Tuning an antibody Fv against a HicA family toxin

The target is a HicA family toxin from a type II toxin-antitoxin system of an Acidimicrobiaceae bacterium, or possibly one domain of that protein. The site spans a helix rich in basic residues, a helix near the C-terminus, and neighboring strands and loops.

Target sequence: MVRPVSEFPALKANKVLRMLHRIGYRSVRQSGSHVRLEAEGRKPIVFSTHAGQEVPPRHLRDMLVEKAGLSDQEIDALL

Starting antibody Fv: VH: QVQLQESGAEVMKPGASVKISCKATGYTFTKSYMEWMKQRPGGGLEYIGEILPAIGRTYYNEKFKGKATFTADTSSNTAYMQLSSLTSEDSAVYYCARDYDDDQYWGQGTTLTVSS VL: DIELTQSPATLSVTPGDSVSLSCRASQSILYVLHWYQQKSHEPPRLLIKYANELESGIPSRFSGSGSGTDFTLSINSVETEDFGMYFCGQIFQPDITFGGGTKLEIK

The predicted pose of the binder on its target:
């Protein structure tokens, strides 16, 4: 089942960082506030971790579905 | 309100195993991570790892792989940590802590003493 | 692993003094650092999230600053209830690590 963007929340960047750690990502490089994360078997993710910044729903969907390759069940467990 | 009640103090011999429990009330047990920490005499804190009870997903700090094993019983809202092949280096206070978004709540701690 | 070095190891002060506690990371952790307080015979409690966000219920005399590798916890006008251990911890990487702690004690 393909989840539409409207089913994803906006989340604080720090919460997203913690979420990505919990599915196997590690921060491997940073440039300013931008962090590149990598996980075995998943596509790399780059995003900004400014204090107070939110990750918009479209970007969150891209990260979890397109980059991380999570199933709907896995996304439900995380959200 | 959130409450985490850990099992009582243990005195164990080297080579044994011990299972520490952490009973949770006041929140949805299956949807929050349960973290485990170690504090040695002298105050040093170490992160052991965590479990997500809903799906049994675990993460272990590399230093504790083979030493610690996490399980969760969703019918009793209780998380467990088993420590194997105990040595004197395992003597410490062990905390469970619920990690939720904006809040972290710690149990009271379980003191483990490993002595000959 | 990211090492966190806290200094000083012990800080002896009189109530009413203002103090600063240092935490230095071995590599940049951006703003992703927490401060914890631990009083005798109690579990740690969270004071400051993400370098400078005061946890609910924590007195305003506590504040945090810094980013990258250098972080500071400040206490304005120390009160007798503030004596105890203070730890920094980073959650920038999944292998969470803590500093060795600073003991705040009465002079």
């Amino acid at each position: 089942m393909v989840r539409p963007v409207s089913e994803f929340p906006a989340l604080k960047a720090n919460k997203v960082l913690r979420m990505l750690h919990r599915i196997g990502y590690r921060s491997v490089r940073q440039s300013g506030s931008h962090v590149r994360l990598e996980a075995e078997g998943r596509k790399p993710i780059v995003f900004s971790t400014h204090a107070g910044q939110e990750v918009p729903p479209r970007h969150l969907r891209d990260m979890l579905v397109e980059k991380a390759g999570l199933s709907d069940q896995e996304i439900d467990a995380l959200l | 309100q959130v409450q985490l009640q850990e099992s009582g103090a243990e005195v164990m011999k080297p080579g044994a195993s011990v299972k520490i429990s952490c009973k949770a009330t006041g929140y949805t047990f299956t949807k929050s991570y349960m973290e485990w920490m170690k504090q040695r005499p002298g105050g040093g804190l170490e992160y052991i790892g965590e479990i997500l009870p809903a799906i049994g997903r675990t993460y272990y700090n590399e230093k504790f792989k083979g030493k610690a094993t996490f399980t969760a019983d969703t019918s009793s809202n209780t998380a467990y940590m088993q420590l194997s092949s105990l040595t004197s280096e395992d003597s410490a206070v062990y905390y469970c802590a619920r990690d939720y978004d904006d809040d972290q709540y710690w149990g009271q701690g379980t003191t483990l003493t490993v002595s000959s | 692993d990211i090492e966190l070095t806290q200094s000083p190891a012990t800080l002896s002060v009189t109530p009413g003094d203002s103090v600063s506690l240092s935490c230095r990371a071995s590599q940049s952790i951006l703003y992703v650092l927490h401060w914890y307080q631990q009083k005798s015979h109690e579990p740690p409690r969270l004071l400051i999230k993400y370098a400078n966000e005061l946890e609910s219920g924590i007195p305003s005399r506590f504040s945090g600053s810094g980013s990258g590798t250098d972080f500071t916890l400040s206490i304005n006008s120390v009160e007798t209830e503030d004596f105890g251990m203070y730890f920094c911890g980073q959650i920038f990487q999944p292998d969470i690590t803590f500093g060795g702690g600073t003991k705040l004690e009465i002079k």

Residues are numbered sequentially along each chain, not by an antibody scheme. Every structure and binding outcome described here is computed rather than measured.

At the start, heavy-chain Glu35 and Glu50 form salt bridges with target Arg18 and Arg22, and heavy-chain Asp99 also pairs with Arg22. Light-chain Phe92 lies against target Leu17, Ser27 and Val35. Each mutant is made from the best design so far, the incumbent, and compared with it.

What does heavy-chain Ser32→Gly do in CDR-H1, where the serine has no steady contact with the target?

Result: The swap is predicted to improve binding, and this mutant becomes the incumbent. Gly32 forms a backbone-to-backbone hydrogen bond with target Ala77, while heavy-chain Lys31 engages target Asp76 and heavy-chain Leu52 meets target Leu78. Some contacts disappear, including the bridge from heavy-chain Glu50 to target Arg18. Small, flexible glycine probably lets the loop settle against the C-terminal helix.

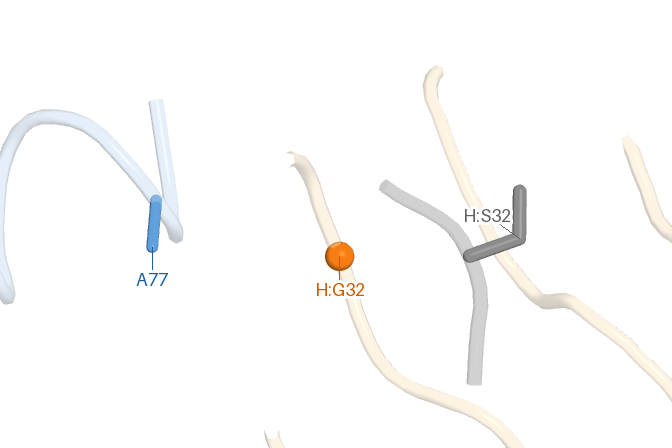
Heavy-chain Ser32→Gly beside target Ala77, with the old side chain in gray, the new residue in orange and the target in blue. Dashes in these pictures mark polar contacts in a single prediction; the discussion ignores those that don't recur across predictions.

Light-chain Val32, in CDR-L1, only grazes target Asn14 and Leu17. How does Val32→Gln fare?

Result: This mutant is a better predicted binder and takes over as incumbent. Gln32 hydrogen-bonds to the backbone of Asn14 and rests against Leu17, suggesting that a longer, polar side chain spans a gap that valine cannot. Elsewhere, light-chain Tyr50 gains contact with target Arg18, and heavy-chain Tyr33 bonds to the backbone of target Arg22.

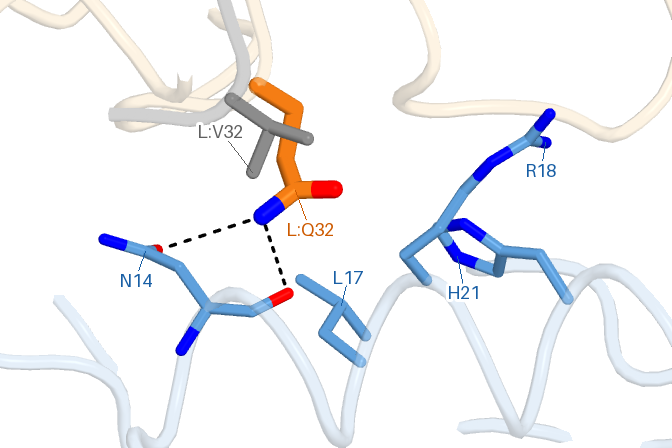
Light-chain Val32→Gln with target Asn14, Leu17, Arg18 and His21.

In CDR-H1, heavy-chain Lys31 touches target Asp76 and Ala77 and hydrogen-bonds to the Asp76 backbone. What comes of Lys31→Leu?

Result: The swap is predicted to be tolerated, and the incumbent stays. Leucine keeps only the Ala77 contact, so the interactions with Asp76 appear dispensable.

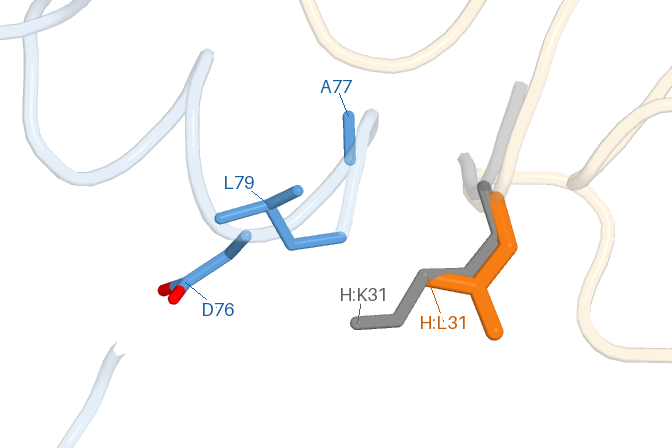
Heavy-chain Lys31→Leu with target Asp76, Ala77 and Leu79.

What happens with heavy-chain Leu52→Tyr, at a CDR-H2 position that rests on target Leu78?

Result: The mutant is predicted to bind far more weakly and is dropped. Tyrosine touches target Ala77 instead of Leu78, and heavy-chain Lys31 and Gly32 lose their hydrogen bonds to the target backbone. The bulky ring plausibly pushes the helix away from CDR-H1.

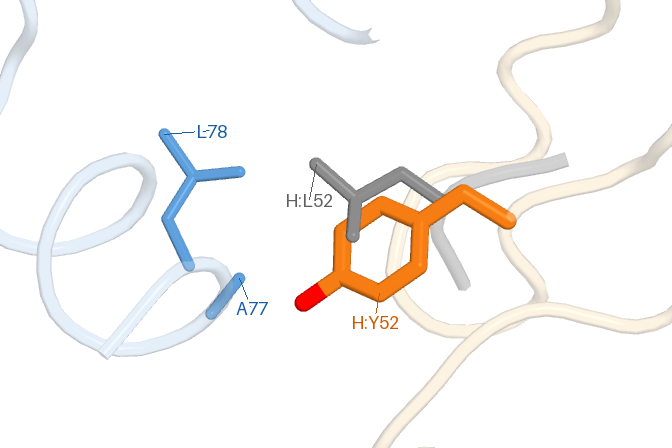
Heavy-chain Leu52→Tyr with target Ala77 and Leu78.

Heavy-chain Ile55, also in CDR-H2, lies against target Gln73 and Glu74. What is the effect of Ile55→Leu?

Result: Predicted binding is about the same, and isoleucine remains. Leucine touches the same pair, so the branching seems unimportant. The hydrogen bond from heavy-chain Tyr33 to target Arg22 disappears at no evident cost.

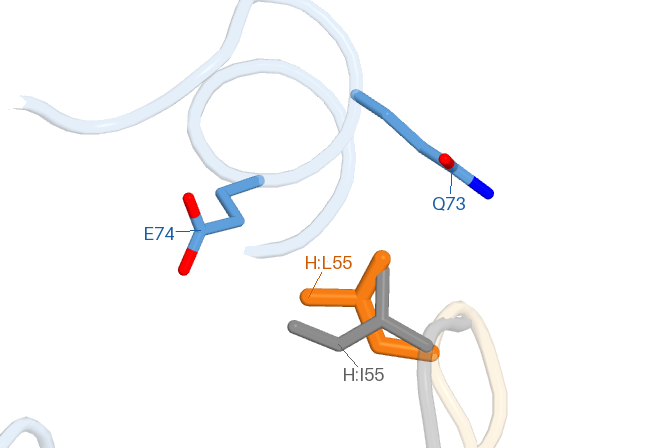
Heavy-chain Ile55→Leu with target Gln73 and Glu74.

How does heavy-chain Glu35→Asp turn out, given that this CDR-H1 glutamate bridges to both target Arg18 and Arg22?

Result: The shorter acid is predicted to be tolerated, without displacing the incumbent. It pairs only with Arg22, which suggests that the bridge to Arg18 adds little.

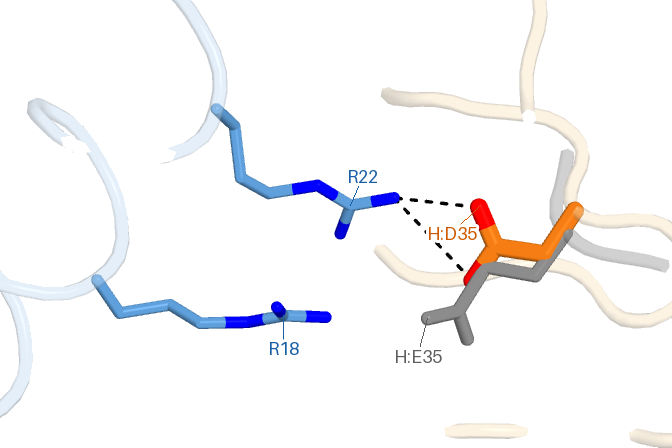
Heavy-chain Glu35→Asp with target Arg18 and Arg22.

Light-chain Glu53, in CDR-L2, forms a salt bridge with target Lys12. What follows from Glu53→Lys?

Result: The swap is expected to reduce affinity, so glutamate stays. Lys53 finds no steady partner, probably because an attraction has become a repulsion between two positive charges. Heavy-chain Leu52 also parts from target Leu78, and light-chain Tyr50 from target Arg18.

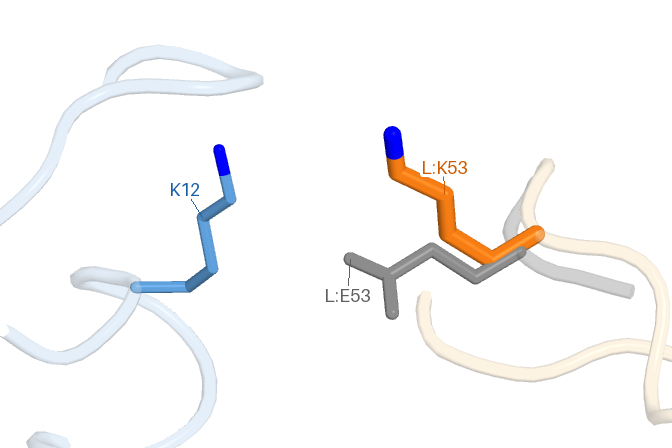
Light-chain Glu53→Lys with target Lys12.

What about light-chain Ile91→Val in CDR-L3, where the isoleucine leans on target Arg18?

Result: Expected affinity hardly moves, and the incumbent is kept. Valine still reaches Arg18, so isoleucine's extra carbon appears unnecessary.

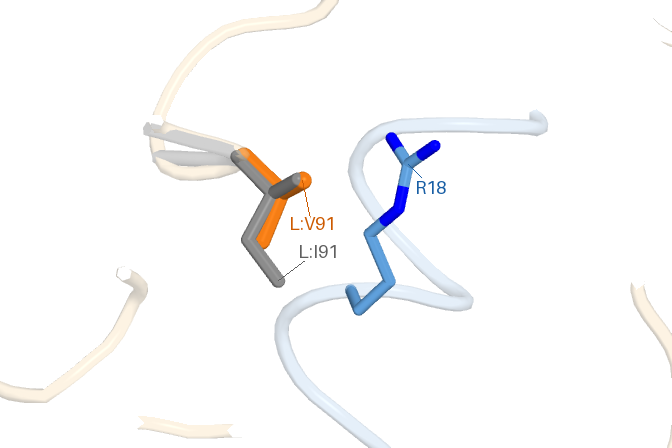
Light-chain Ile91→Val with target Arg18.

Light-chain Gln93, in the same loop, just brushes target His21 and Arg26. How does Gln93→Arg compare?

Result: The swap is predicted to be neutral and is not carried forward. Arginine merely skims target Arg18, perhaps too lightly for the like charges to matter. Small shifts elsewhere, such as a new hydrogen bond from heavy-chain Lys31 to the backbone of target Leu79, bring no net gain.

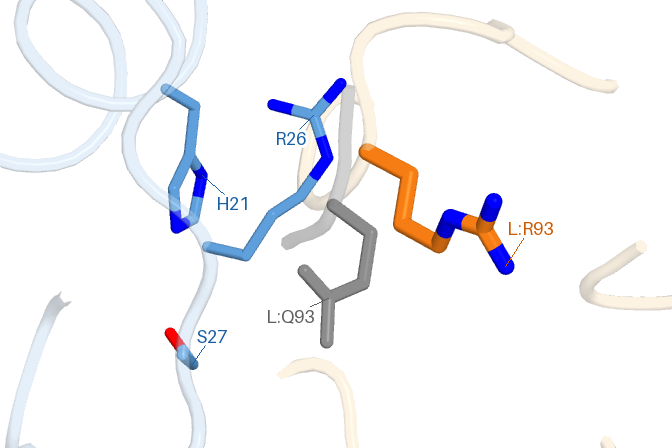
Light-chain Gln93→Arg with target His21, Arg26 and Ser27.

What does light-chain Tyr31→Arg do in CDR-L1, where the tyrosine touches target Ala51?

Result: This mutant is predicted to bind about as tightly as the incumbent, which stands. Arginine also contacts Ala51, so an aromatic ring does not seem essential here.

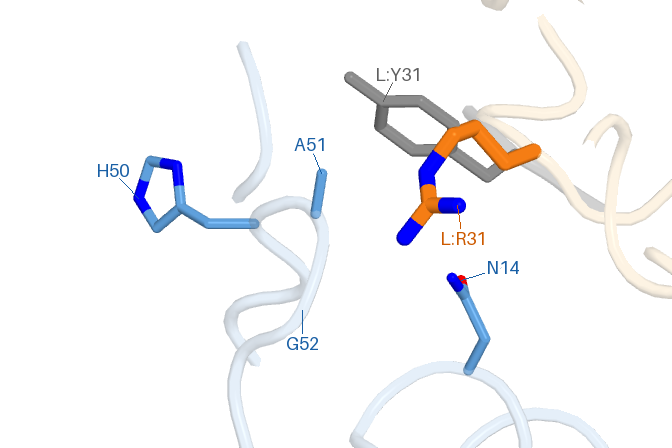
Light-chain Tyr31→Arg with target Asn14, His50, Ala51 and Gly52.

Heavy-chain Leu52 sits against target Leu78 in the incumbent. What is the effect of Leu52→Phe?

Result: The mutant is a poorer predicted binder, and leucine is retained. Phenylalanine touches both target Ala77 and Leu78, but the backbone bond between heavy-chain Gly32 and Ala77 is lost. Both aromatic swaps break this bond, pointing to ring bulk as the likely problem, with the larger tyrosine costing more.

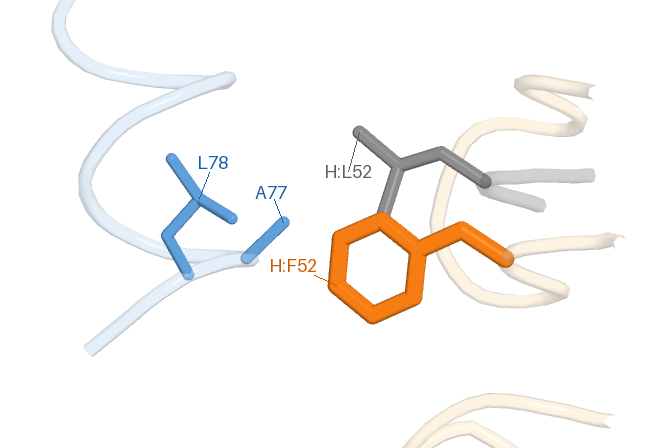
Heavy-chain Leu52→Phe with target Ala77 and Leu78.

In CDR-L2, light-chain Tyr50 lies across target Asn14, Lys15 and Arg18. How does Tyr50→Val fare?

Result: The swap is predicted to be severely damaging and is discarded. Valine reaches only Asn14, and losses elsewhere include the salt bridge from heavy-chain Asp99 to target Arg22. The broad ring probably supports the long side chains of the basic helix and helps position it for the heavy chain.

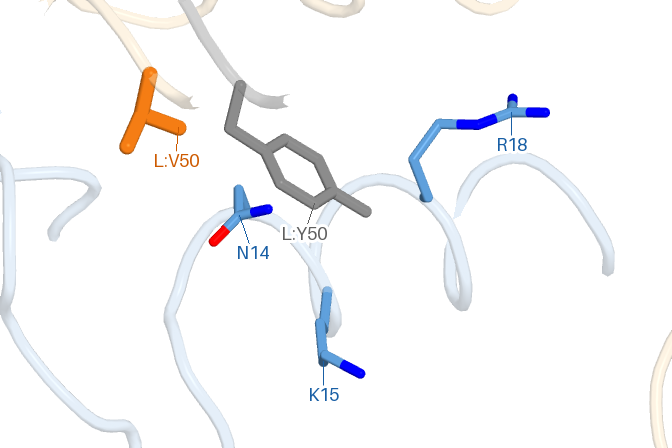
Light-chain Tyr50→Val with target Asn14, Lys15 and Arg18.

What comes of light-chain Ile91→Leu, at the CDR-L3 position that touches target Arg18?

Result: Leucine is predicted to be tolerated, leaving the incumbent in place. It keeps the Arg18 contact, and its backbone adds a hydrogen bond to target His21 without apparent benefit. Isoleucine, valine and leucine all seem adequate here.

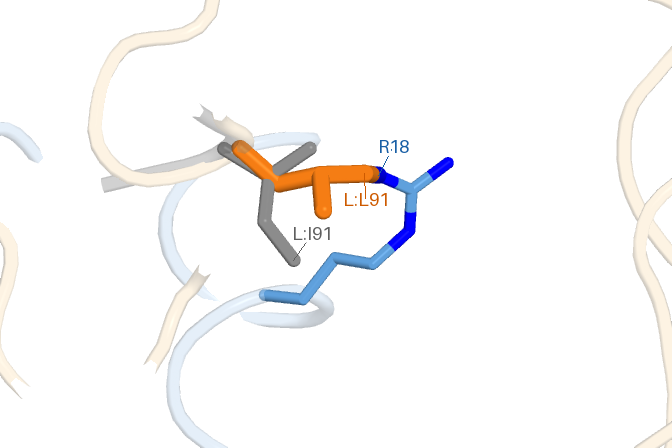
Light-chain Ile91→Leu with target Arg18.

Light-chain Pro94, in CDR-L3, nestles against target His21 and Arg26. What happens with Pro94→Gln?

Result: The swap is expected to enhance affinity, and the mutant becomes the incumbent. Gln94 trades proline's contacts for a hydrogen bond to the backbone of target Arg22. The backbones of light-chain Ile91 and Gln93 now bond to target Arg18, and Gln93 picks up contact with Arg26. Meanwhile, heavy-chain Tyr33 loses its hydrogen bond to Arg22 and heavy-chain Glu35 its bridge to Arg18. Removing the rigid proline may let the loop refit around the helix, though that cannot be separated from the effect of glutamine's own bond.

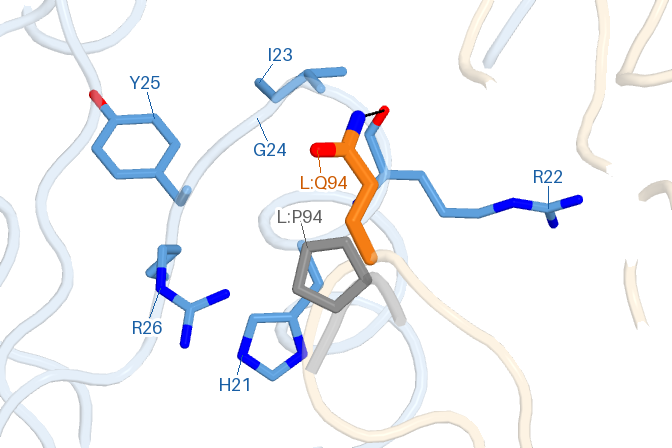
Light-chain Pro94→Gln with the target stretch from His21 to Arg26.

How does heavy-chain Tyr33→Ala turn out, where the CDR-H1 tyrosine contacts target Arg22 and Leu78?

Result: Alanine is predicted to impair binding, so tyrosine stays. Ala33 still touches Arg22 but misses Leu78, and heavy-chain contacts with target Gln73 and Asp76 also thin out. The ring likely matters because it spans both helices.

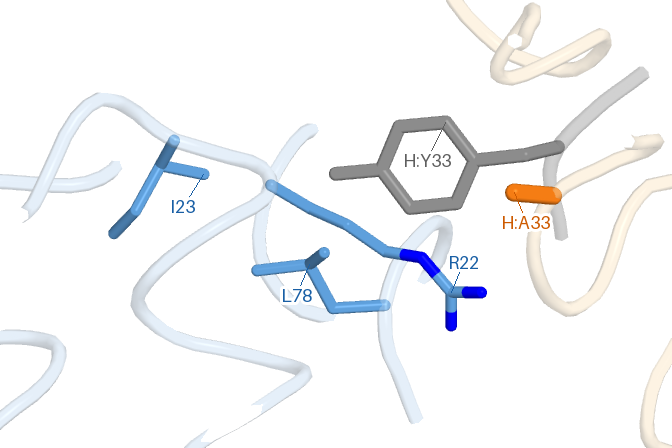
Heavy-chain Tyr33→Ala with target Arg22, Ile23 and Leu78.

What follows from heavy-chain Ile55→Val, at the CDR-H2 contact with target Gln73 and Glu74?

Result: The mutant is an equivalent predicted binder, and the incumbent holds. Valine preserves both contacts, as leucine does, suggesting a forgiving fit.

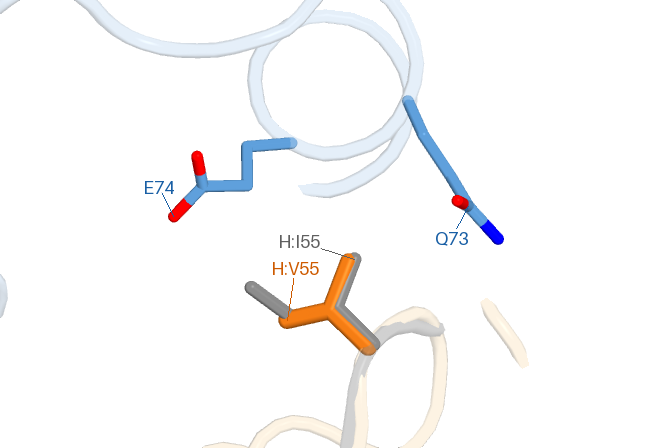
Heavy-chain Ile55→Val with target Gln73 and Glu74.

Heavy-chain Arg57, in CDR-H2, touches target Ile23 and pairs with target Glu74, while lying near the like charge of target Arg42. What does Arg57→Lys do?

Result: Predicted affinity is essentially unchanged, and arginine remains. Lysine gives up the salt bridge, hydrogen-bonds to the Ile23 backbone and stays close to Arg42. The gain and loss may cancel, with any repulsion persisting.

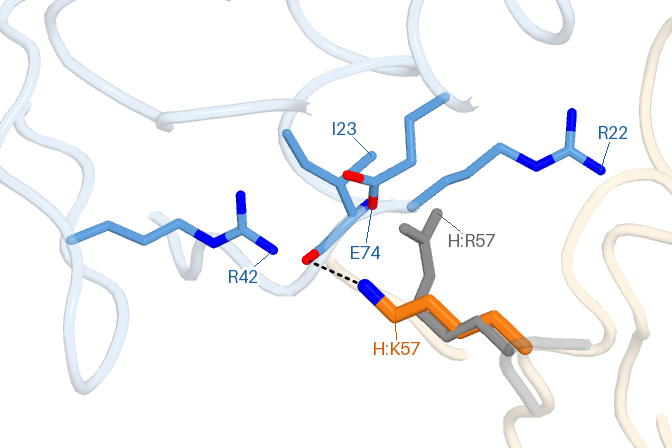
Heavy-chain Arg57→Lys with target Arg22, Ile23, Arg42 and Glu74.

In CDR-H3, heavy-chain Asp101 forms a salt bridge with target Lys15. How does Asp101→Ser compare?

Result: The swap is predicted to be tolerated but is not adopted. Serine hydrogen-bonds to Lys15, so a neutral polar partner appears to be enough.

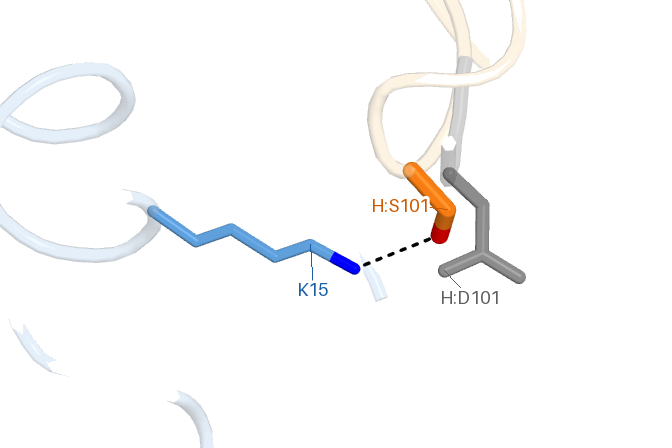
Heavy-chain Asp101→Ser with target Lys15.

The best design overall carries heavy-chain Ser32→Gly with light-chain Val32→Gln and Pro94→Gln. It is predicted to bind far more tightly than the starting antibody, and its interface is modelled with confidence.

Final antibody Fv: VH: QVQLQESGAEVMKPGASVKISCKATGYTFTKGYMEWMKQRPGGGLEYIGEILPAIGRTYYNEKFKGKATFTADTSSNTAYMQLSSLTSEDSAVYYCARDYDDDQYWGQGTTLTVSS VL: DIELTQSPATLSVTPGDSVSLSCRASQSILYQLHWYQQKSHEPPRLLIKYANELESGIPSRFSGSGSGTDFTLSINSVETEDFGMYFCGQIFQQDITFGGGTKLEIK

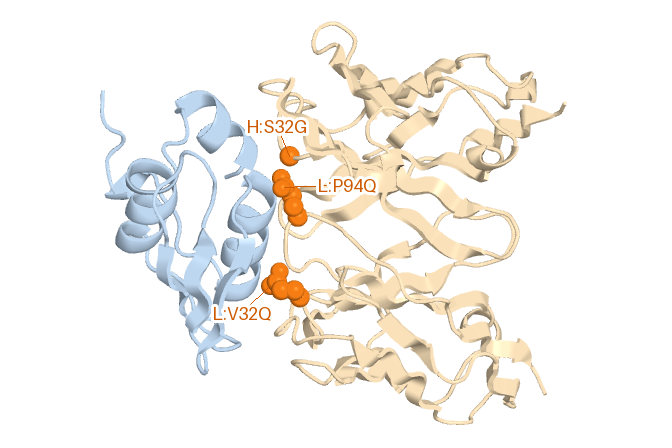
The whole final complex, with the target in pale blue, the antibody in pale orange and side chains that differ from the start as orange spheres.

Taken together, the predictions favor a binder that hydrogen-bonds to this target's backbone: glycine at heavy-chain 32 for target Ala77, and glutamines at light-chain 32 and 94 for target Asn14 and Arg22. They favor broad tyrosine rings at light-chain 50 and heavy-chain 33, leucine at heavy-chain 52, and an acid at light-chain 53 facing target Lys12. Heavy-chain Glu35, Glu50 and Asp99 surround target Arg22 with negative charge, although no mutant tests replacing one of them with a neutral residue.

There is predicted latitude for branched aliphatic residues at heavy-chain 55 and light-chain 91, and for the swaps tried at heavy-chain 31, 35, 57 and 101 and light-chain 31 and 93. The predictions argue against aromatic bulk at heavy-chain 52, small side chains at light-chain 50 or heavy-chain 33, and positive charge at light-chain 53. They also caution against judging by one attractive contact: the salt bridge from heavy-chain Glu50 to target Arg18 returns in every mutant that is a poorer predicted binder.